Researcher: The target is a SagB-type dehydrogenase family enzyme from Actinomycetes: MSRAKGTRIDLTSSLEDGAVARLVQRRRSIKSYRSVPVDVAQLTRLLSTTVGHGASRPYGSAHARYDIVVTVVAGAVDGLASGVYRYLPVEHALVSVESGDYRARLARATLDANWLAGCPVVLLLSADFGAANTAFVTQMSGRGERFCWFEAGLIAQNVYLWVTENALGTVFLGGIDSVQAQAVTQRLIPQGHTVLGLLPVGYPNDRSVSDTPGAQ

The starting binder is a nanobody, numbered sequentially rather than by antibody convention: EVQLVESGGGLVQPGGSLRLSCAASGFSDSGFGSIHWVRRAPGKGEELVARLIPLFGTTYYADSVKGRFTISADISKNTAYLQMNSLRVEDTAVYYCARPDDNIIILGNSLDFLHWGQGTLVTVSS

A model of the two together, with the target as the first chain:
């Protein structure tokens, strides 16, 4: 077998200057959090910046569908009672879905994320795969579901960048596909939805800051 | 059965002050949500003047009233207030108190999805 074709072109160092480069370079996955609340103003800016509302959203969506629904599990948010809230992008509003602190229950339903019980807030990303796939049925089977995964990743990266800029921490947890984790999250998300991932948000524990690749 | 009743409007000279009150009833979850003051000047549409999220005093003010108007609430009395100082002729309007349904917290400046009171007239003139 002959060797692979082509001329190797060596590139210069990546990640030089600029606000984007600095944020991407500083981005970290945080799995240990201080017991310090965030406030509703911070949550509002987080949602505005990473999920957005109105005509111009901060991430791309095929056919401008924006199928991802964001559910907020609030445990320690000043200005917001402990509970489960749905983010309504059209209204730029939160609506209460459940009362009480679901963080401990959510933490126990995950494989390795006991520390979720200590995070002031957790974002759940979900989508109705059935509705999404129906919207793209003439193109390819399962195409809508694929776009939902792409959009969840785009939102997650926006969250990573926003928390980095604001001295907070997050990590994108994709490993929530156990039967137990799905049973807990199905109570918290819209009927017919599948959870695509979790994003805890809080103040990092100074001794726990690490560059952990990938979602666990 | 949701009711919002505004009071405190009237005639005042430029540079004067008024305090508007909004008594709310029929809401099952007072203390969680947003409270809005909206005005409609003659021949104009609605303008969000101020919004308060009462638990932490998070506020919004229209640029036209910043530094002159103050929104506040007494959650125990289920009452909101708008203190209006240094009034100008341009502040002449019917002022409405508005709140969303229970369990809804409006985070932005939209006037949709609100219950409105009947309004109170504020006239600023010499």
């Amino acid at each position: 077998m002959s060797r692979a074709k082509g001329t190797r072109i060596d590139l210069t160092s990546s990640l030089e200057d600029g606000a984007v480069a600095r944020l991407v370079q500083r981005r970290r996955s945080i799995k240990s959090y201080r017991s310090v609340p965030v406030d509703v103003a911070q949550l509002t800016r987080l949602l505005s910046t990473t999920v957005g509302h109105g005509a111009s959203r901060p991430y791309g969506s095929a056919h401008a569908r924006y199928d991802i629904v964001v559910t907020v599990v609030a445990g320690a948010v000043d200005g917001l009672a402990s509970g489960v809230y749905r983010y309504l992008p059209v209204e730029h509003a939160l609506v209460s879905v459940e009362s009480g602190d679901y963080r401990a229950r959510l933490a126990r339903a995950t494989l390795d994320a006991n520390w979720l019980a200590g995070c002031p807030v957790v974002l759940l990303l979900s989508a109705d795969f059935g509705a999404a796939n129906t919207a793209f049925v003439t193109q390819m089977s399962g195409r809508g579901e694929r776009f939902c995964w792409f959009e969840a990743g785009l939102i997650a990266q926006n969250v990573y960048l926003w928390v980095t800029e604001n001295a907070l921490g997050t990590v994108f947890l994709g490993g929530i596909d156990s039967v137990q984790a799905q049973a807990v999250t199905q109570r918290l998300i819209p009927q017919g939805h599948t959870v695509l991932g979790l994003l805890p948000v809080g103040y990092p524990n100074d001794r726990s800051v690490s560059d952990t690749p990938g979602a666990q | 059965e949701v009711q919002l009743v505004e009071s405190g409007g009237g005639l005042v000279q430029p540079g004067g002050s008024l305090r508007l009150s909004c008594a709310a009833s029929g809401f099952s979850d007072s203390g969680f949500g947003s409270i809005h003051w909206v005005r409609r000047a003659p021949g104009k549409g609605e303008e969000l003047v101020a919004r308060l999220i009462p638990l932490f005093g998070t506020t919004y003010y229209a640029d036209s009233v910043k530094g002159r108007f103050t929104i506040s609430a007494d959650i125990s009395k289920n009452t909101a207030y708008l203190q209006m100082n240094s009034l100008r002729v341009e502040d002449t309007a019917v002022y409405y108190c508005a709140r969303p349904d229970d369990n809804i917290i409006i985070l932005g400046n939209s006037l949709d999805f609100l219950h409105w009171g009947q309004g109170t007239l504020v006239t600023v003139s010499s």

How does it sit?

Modeller: All structures and binding effects here are predictions, not measurements. The binder's CDR3 runs along a target strand, with backbone hydrogen bonds from N103 to target S96, I105 to L94, and L107 and G108 to H92. Binder I104 rests against target V95, F113 against E91, and CDR2's L55 and F56 against loop residue G79.

Researcher: The first step makes binder substitutions I105L and S110D. I105 bonds to target L94, and S110 grazes target E91. Is that a gain or a loss for binding?

Modeller: A predicted loss, so the starting design remains the template, our best so far. No reliable pose emerges to explain why.

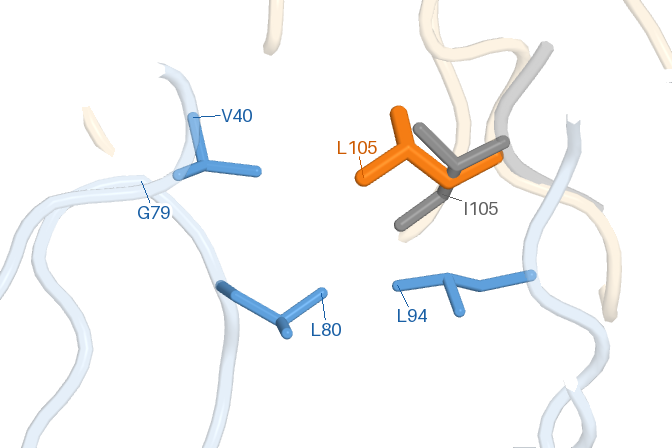
I105L near target L80 and L94, with the old side chain gray, the new orange and target residues blue. The close-ups each come from a single predicted structure, whose polar contacts are dashed; some don't hold up in repeat predictions, and the text doesn't count them.

Researcher: Do F56W, N103D and F113P, at contacts with target G79, S96 and E91 respectively, undermine the template?

Modeller: Yes, predicted binding falls, and the placement is uncertain. Proline may distort CDR3, but its effect isn't isolated.

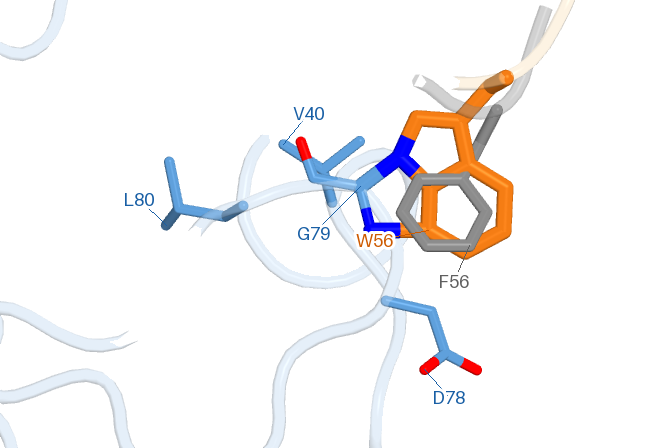
F56W beside target D78, G79 and L80.

Researcher: Take I53L, I105M and L107V. I53 has no stable contact, I105 bonds to target L94, and L107 lies across target H92, A93 and L94. A weaker or stronger partner?

Modeller: Weaker, as modelled, with no dependable pose. Reshaping the side chains along the strand may spoil their fit.

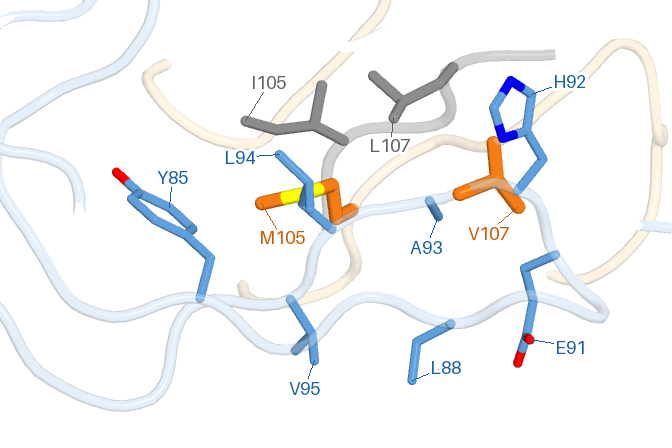
L107V and I105M laid onto the earlier pose, near target Y85, H92 and L94.

Researcher: F56N and I104H change residues touching target G79 and V95. Which way does binding move?

Modeller: Downward, in the prediction. The binder finds no convincing placement, perhaps because both hydrophobic contacts become more polar.

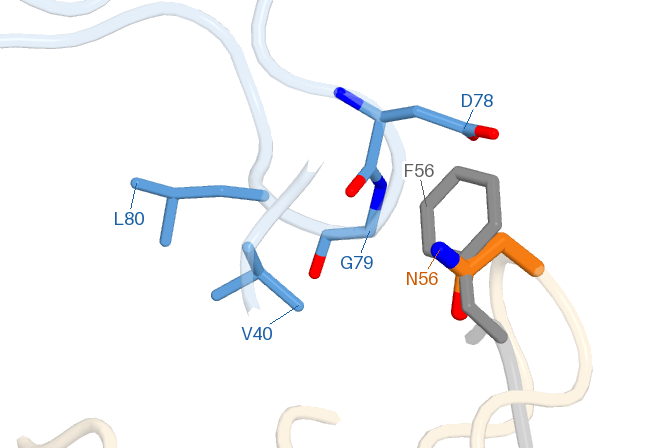
F56N near target V40, G79 and L80.

Researcher: S28T, I53R and D112A replace residues without lasting target contact. Gain or loss?

Modeller: A large predicted gain, and this becomes the template. T28 and R53 make no steady contact, but A112 meets target E91. Binder I105 gains target L80, L107 gains Y87, and S110 bonds to E91's backbone, while G108 loses its bond to H92. Removing a negative charge near E91 may relieve repulsion, though the other substitutions could contribute.

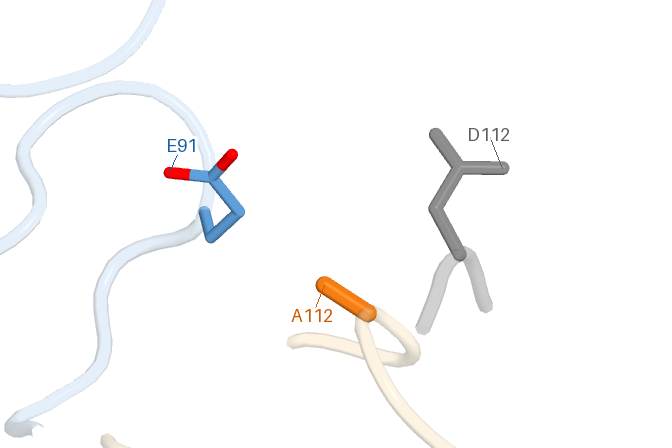
D112A beside target E91.

Researcher: Next are I105E, S110Q and A112K. I105 nestles among target L80, Y85 and L94, while S110 and A112 meet target E91. Does this undermine the template?

Modeller: Yes, severely, by prediction, and no trustworthy pose remains. Burying glutamate's charge in a hydrophobic patch is one plausible cause.

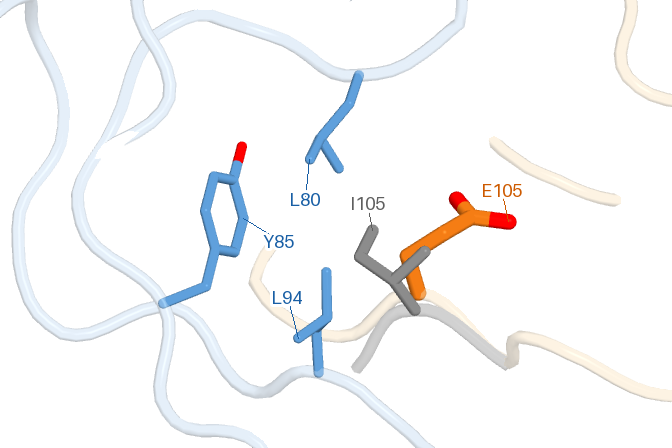
I105E with target L80, Y85 and L94.

Researcher: In CDR1, F32 touches target Y85 and S96, while G33 has no regular contact. Do F32V and G33S make a weaker or stronger partner?

Modeller: Stronger, as computed, and both join the template. Neither new residue holds onto the target, so the contacts don't explain it.

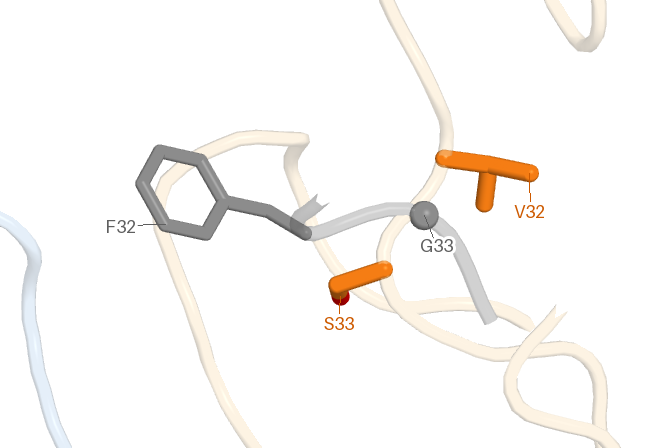
F32V and G33S, with the old binder laid onto the new pose and no target residue close enough to draw.

Researcher: F56 covers target G79, L80 and A81, and G108 brushes target T44 and H92. Where do F56I and G108S take binding?

Modeller: Sharply downward, in the prediction. I56 keeps only target G79, and S108 presses against H92. Binder I105 loses target L80, F113 loses A93, and S110 loses its bond to E91. Isoleucine may cover the loop poorly, or serine may displace CDR3.

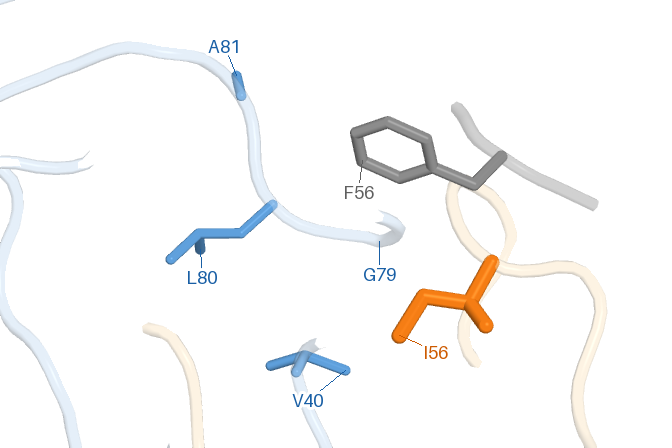
F56I beside target G79, L80 and A81.

Researcher: D29F and D101P replace aspartates that make no persistent target contact. Would you call that a gain or a loss?

Modeller: A computed gain, and both carry forward. Neither new residue engages the target. They might favor a useful loop shape or reduce unfavorable charge, but the contacts give no answer.

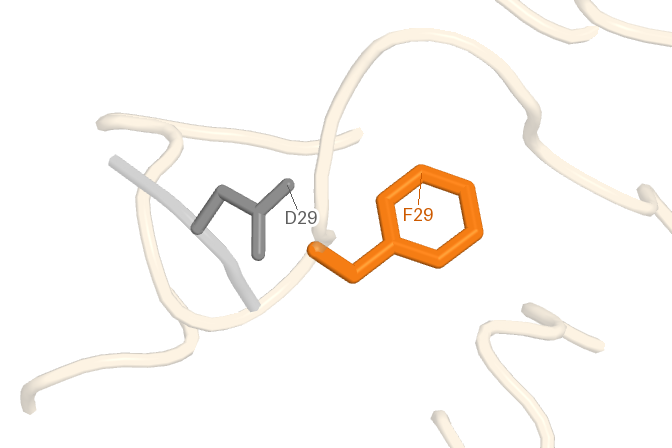
D29F, with the old binder laid onto the new pose and no target residue near enough to show.

Researcher: N103 bonds to target S96, and F113 leans on target L88 and E91. Do N103S and F113Y undermine what the template does well?

Modeller: Yes, expected binding weakens. Those contacts survive, and Y113 even adds a hydrogen bond to target E91, so the cause is unclear. An extra bond need not repay the cost of taking polar groups out of water.

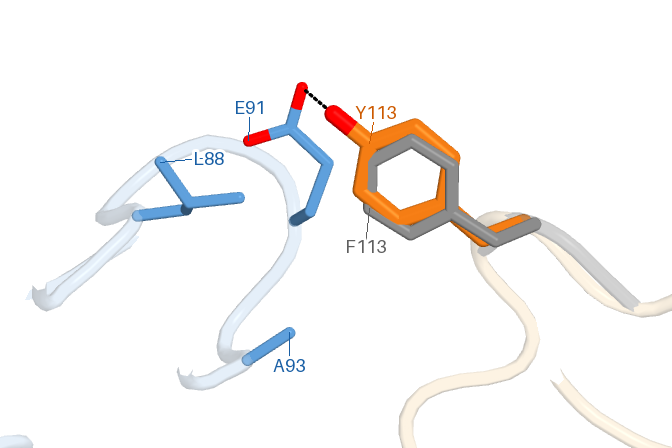
F113Y with target L88, E91 and A93.

Researcher: Consider N103G, I106L and L107V. N103 bonds to target S96, I106 skims target H92 and A93, and L107 contacts target Y87, H92, A93 and L94. Weaker or stronger?

Modeller: Weaker, the prediction suggests. The backbone bonds persist and L106 remains peripheral. V107 keeps target H92 but trades Y87, A93 and L94 for T44, so valine may be too short for this patch.

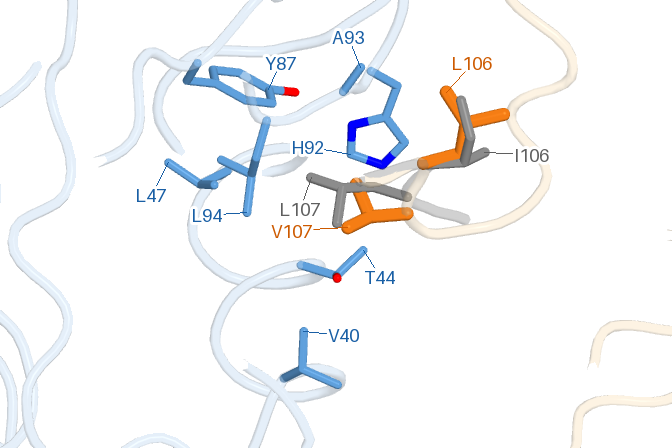
L107V and I106L near target T44, Y87, H92 and L94.

Researcher: On the current template, F56 still covers target G79 through A81, and G108 grazes target T44 and H92. Which way do F56I and G108S move binding here?

Modeller: Steeply downward again, as modelled. I56 reaches only target G79, and S108 meets H92. Reduced loop coverage and crowding both remain possible, since the substitutions come together.

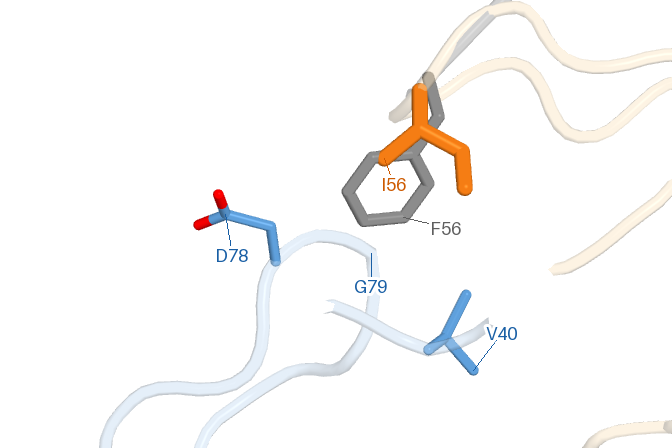
F56I near target V40, D78 and G79, with the old binder laid onto the new pose.

Researcher: N103D changes the residue bonded to target S96, and F113N the ring against target L88 and E91. Gain or loss?

Modeller: A modelled loss. D103 keeps the backbone bond, but N113 retains only target E91, and binder I105 loses its packing against target L80 and L94. The ring may help seat the whole loop, although the added charge could also matter.

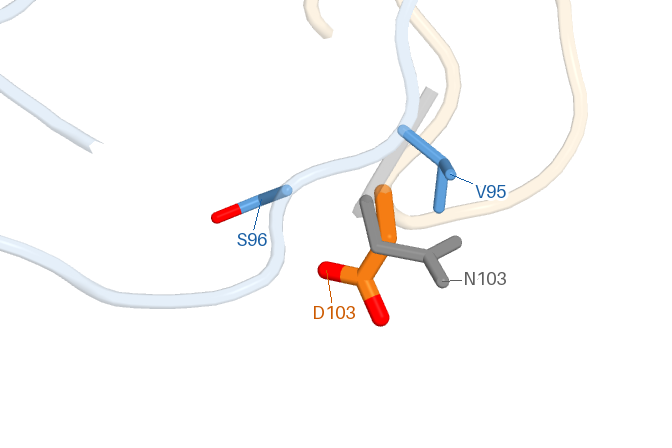
N103D beside target V95 and S96.

Researcher: I105 sits against target L80, Y85 and L94, and L107 against target Y87 and H92 through L94. Do I105Y and L107I undermine that arrangement?

Modeller: Yes, predicted binding is far weaker. Y105 keeps target L80 and the backbone bond to L94, and adds a bond to G79's backbone, but stops packing against Y85 and L94. I107 loses target A93 and the backbone bond to H92. Size and branching probably matter here, beyond hydrophobicity alone.

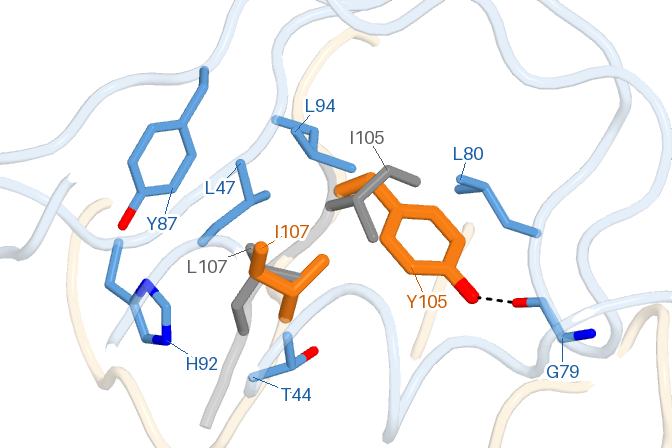
L107I and I105Y among target G79, L80, Y87, H92 and L94.

Researcher: I106 and G108 lightly touch the target around H92, and S110 bonds to target E91's backbone. What direction does binding take with I106L, G108N and S110H?

Modeller: Far downward, by prediction. L106 stays peripheral, N108 meets target H92, and H110 loses steady contact. Binder A112 also loses target E91, and F113 loses L88. Larger residues at 108 and 110 may push this stretch away.

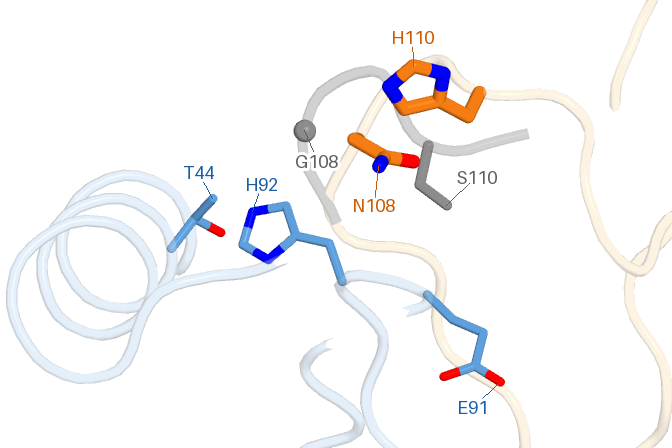
G108N and S110H near target T44, E91 and H92.

Researcher: Which design is best overall?

Modeller: The template carrying S28T, D29F, F32V, G33S, I53R, D101P and D112A, predicted to bind far better than the start, with a confidently modelled interface: EVQLVESGGGLVQPGGSLRLSCAASGFTFSGVSSIHWVRRAPGKGEELVARLRPLFGTTYYADSVKGRFTISADISKNTAYLQMNSLRVEDTAVYYCARPPDNIIILGNSLAFLHWGQGTLVTVSS

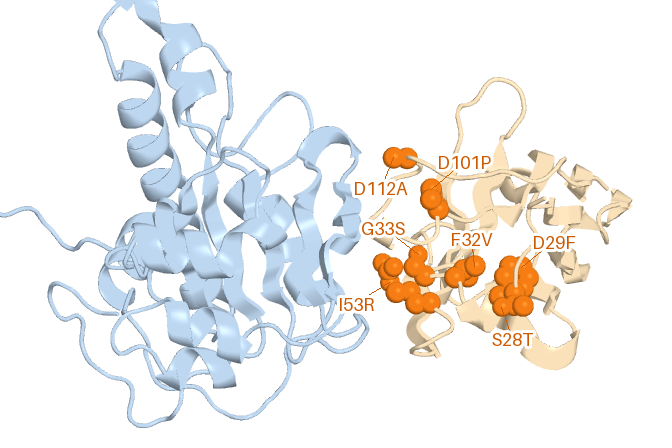
The final complex, with the target pale blue, the binder pale orange and side chains that differ from the start as orange spheres.

Researcher: What does this target want from a binder?

Modeller: The predictions favor a CDR3 paired with the target strand, with backbone bonds from binder 103, 105 and 107 to target S96, L94 and H92. They favor closely fitting hydrophobic side chains: binder I104 on target V95, I105 among L80, Y85 and L94, and L107 against Y87 and the strand. Phenylalanine suits binder 56, over the target's G79 loop, and 113, beside target L88. Near target E91 and H92, small uncharged residues fare best, namely binder G108, S110 and A112.

The predictions argue against charging or reshaping the hydrophobic anchors, or enlarging 108 and 110. The gains come from changing residues around that core, mostly ones without direct contact. Since every step combines substitutions, each single-position preference remains an inference.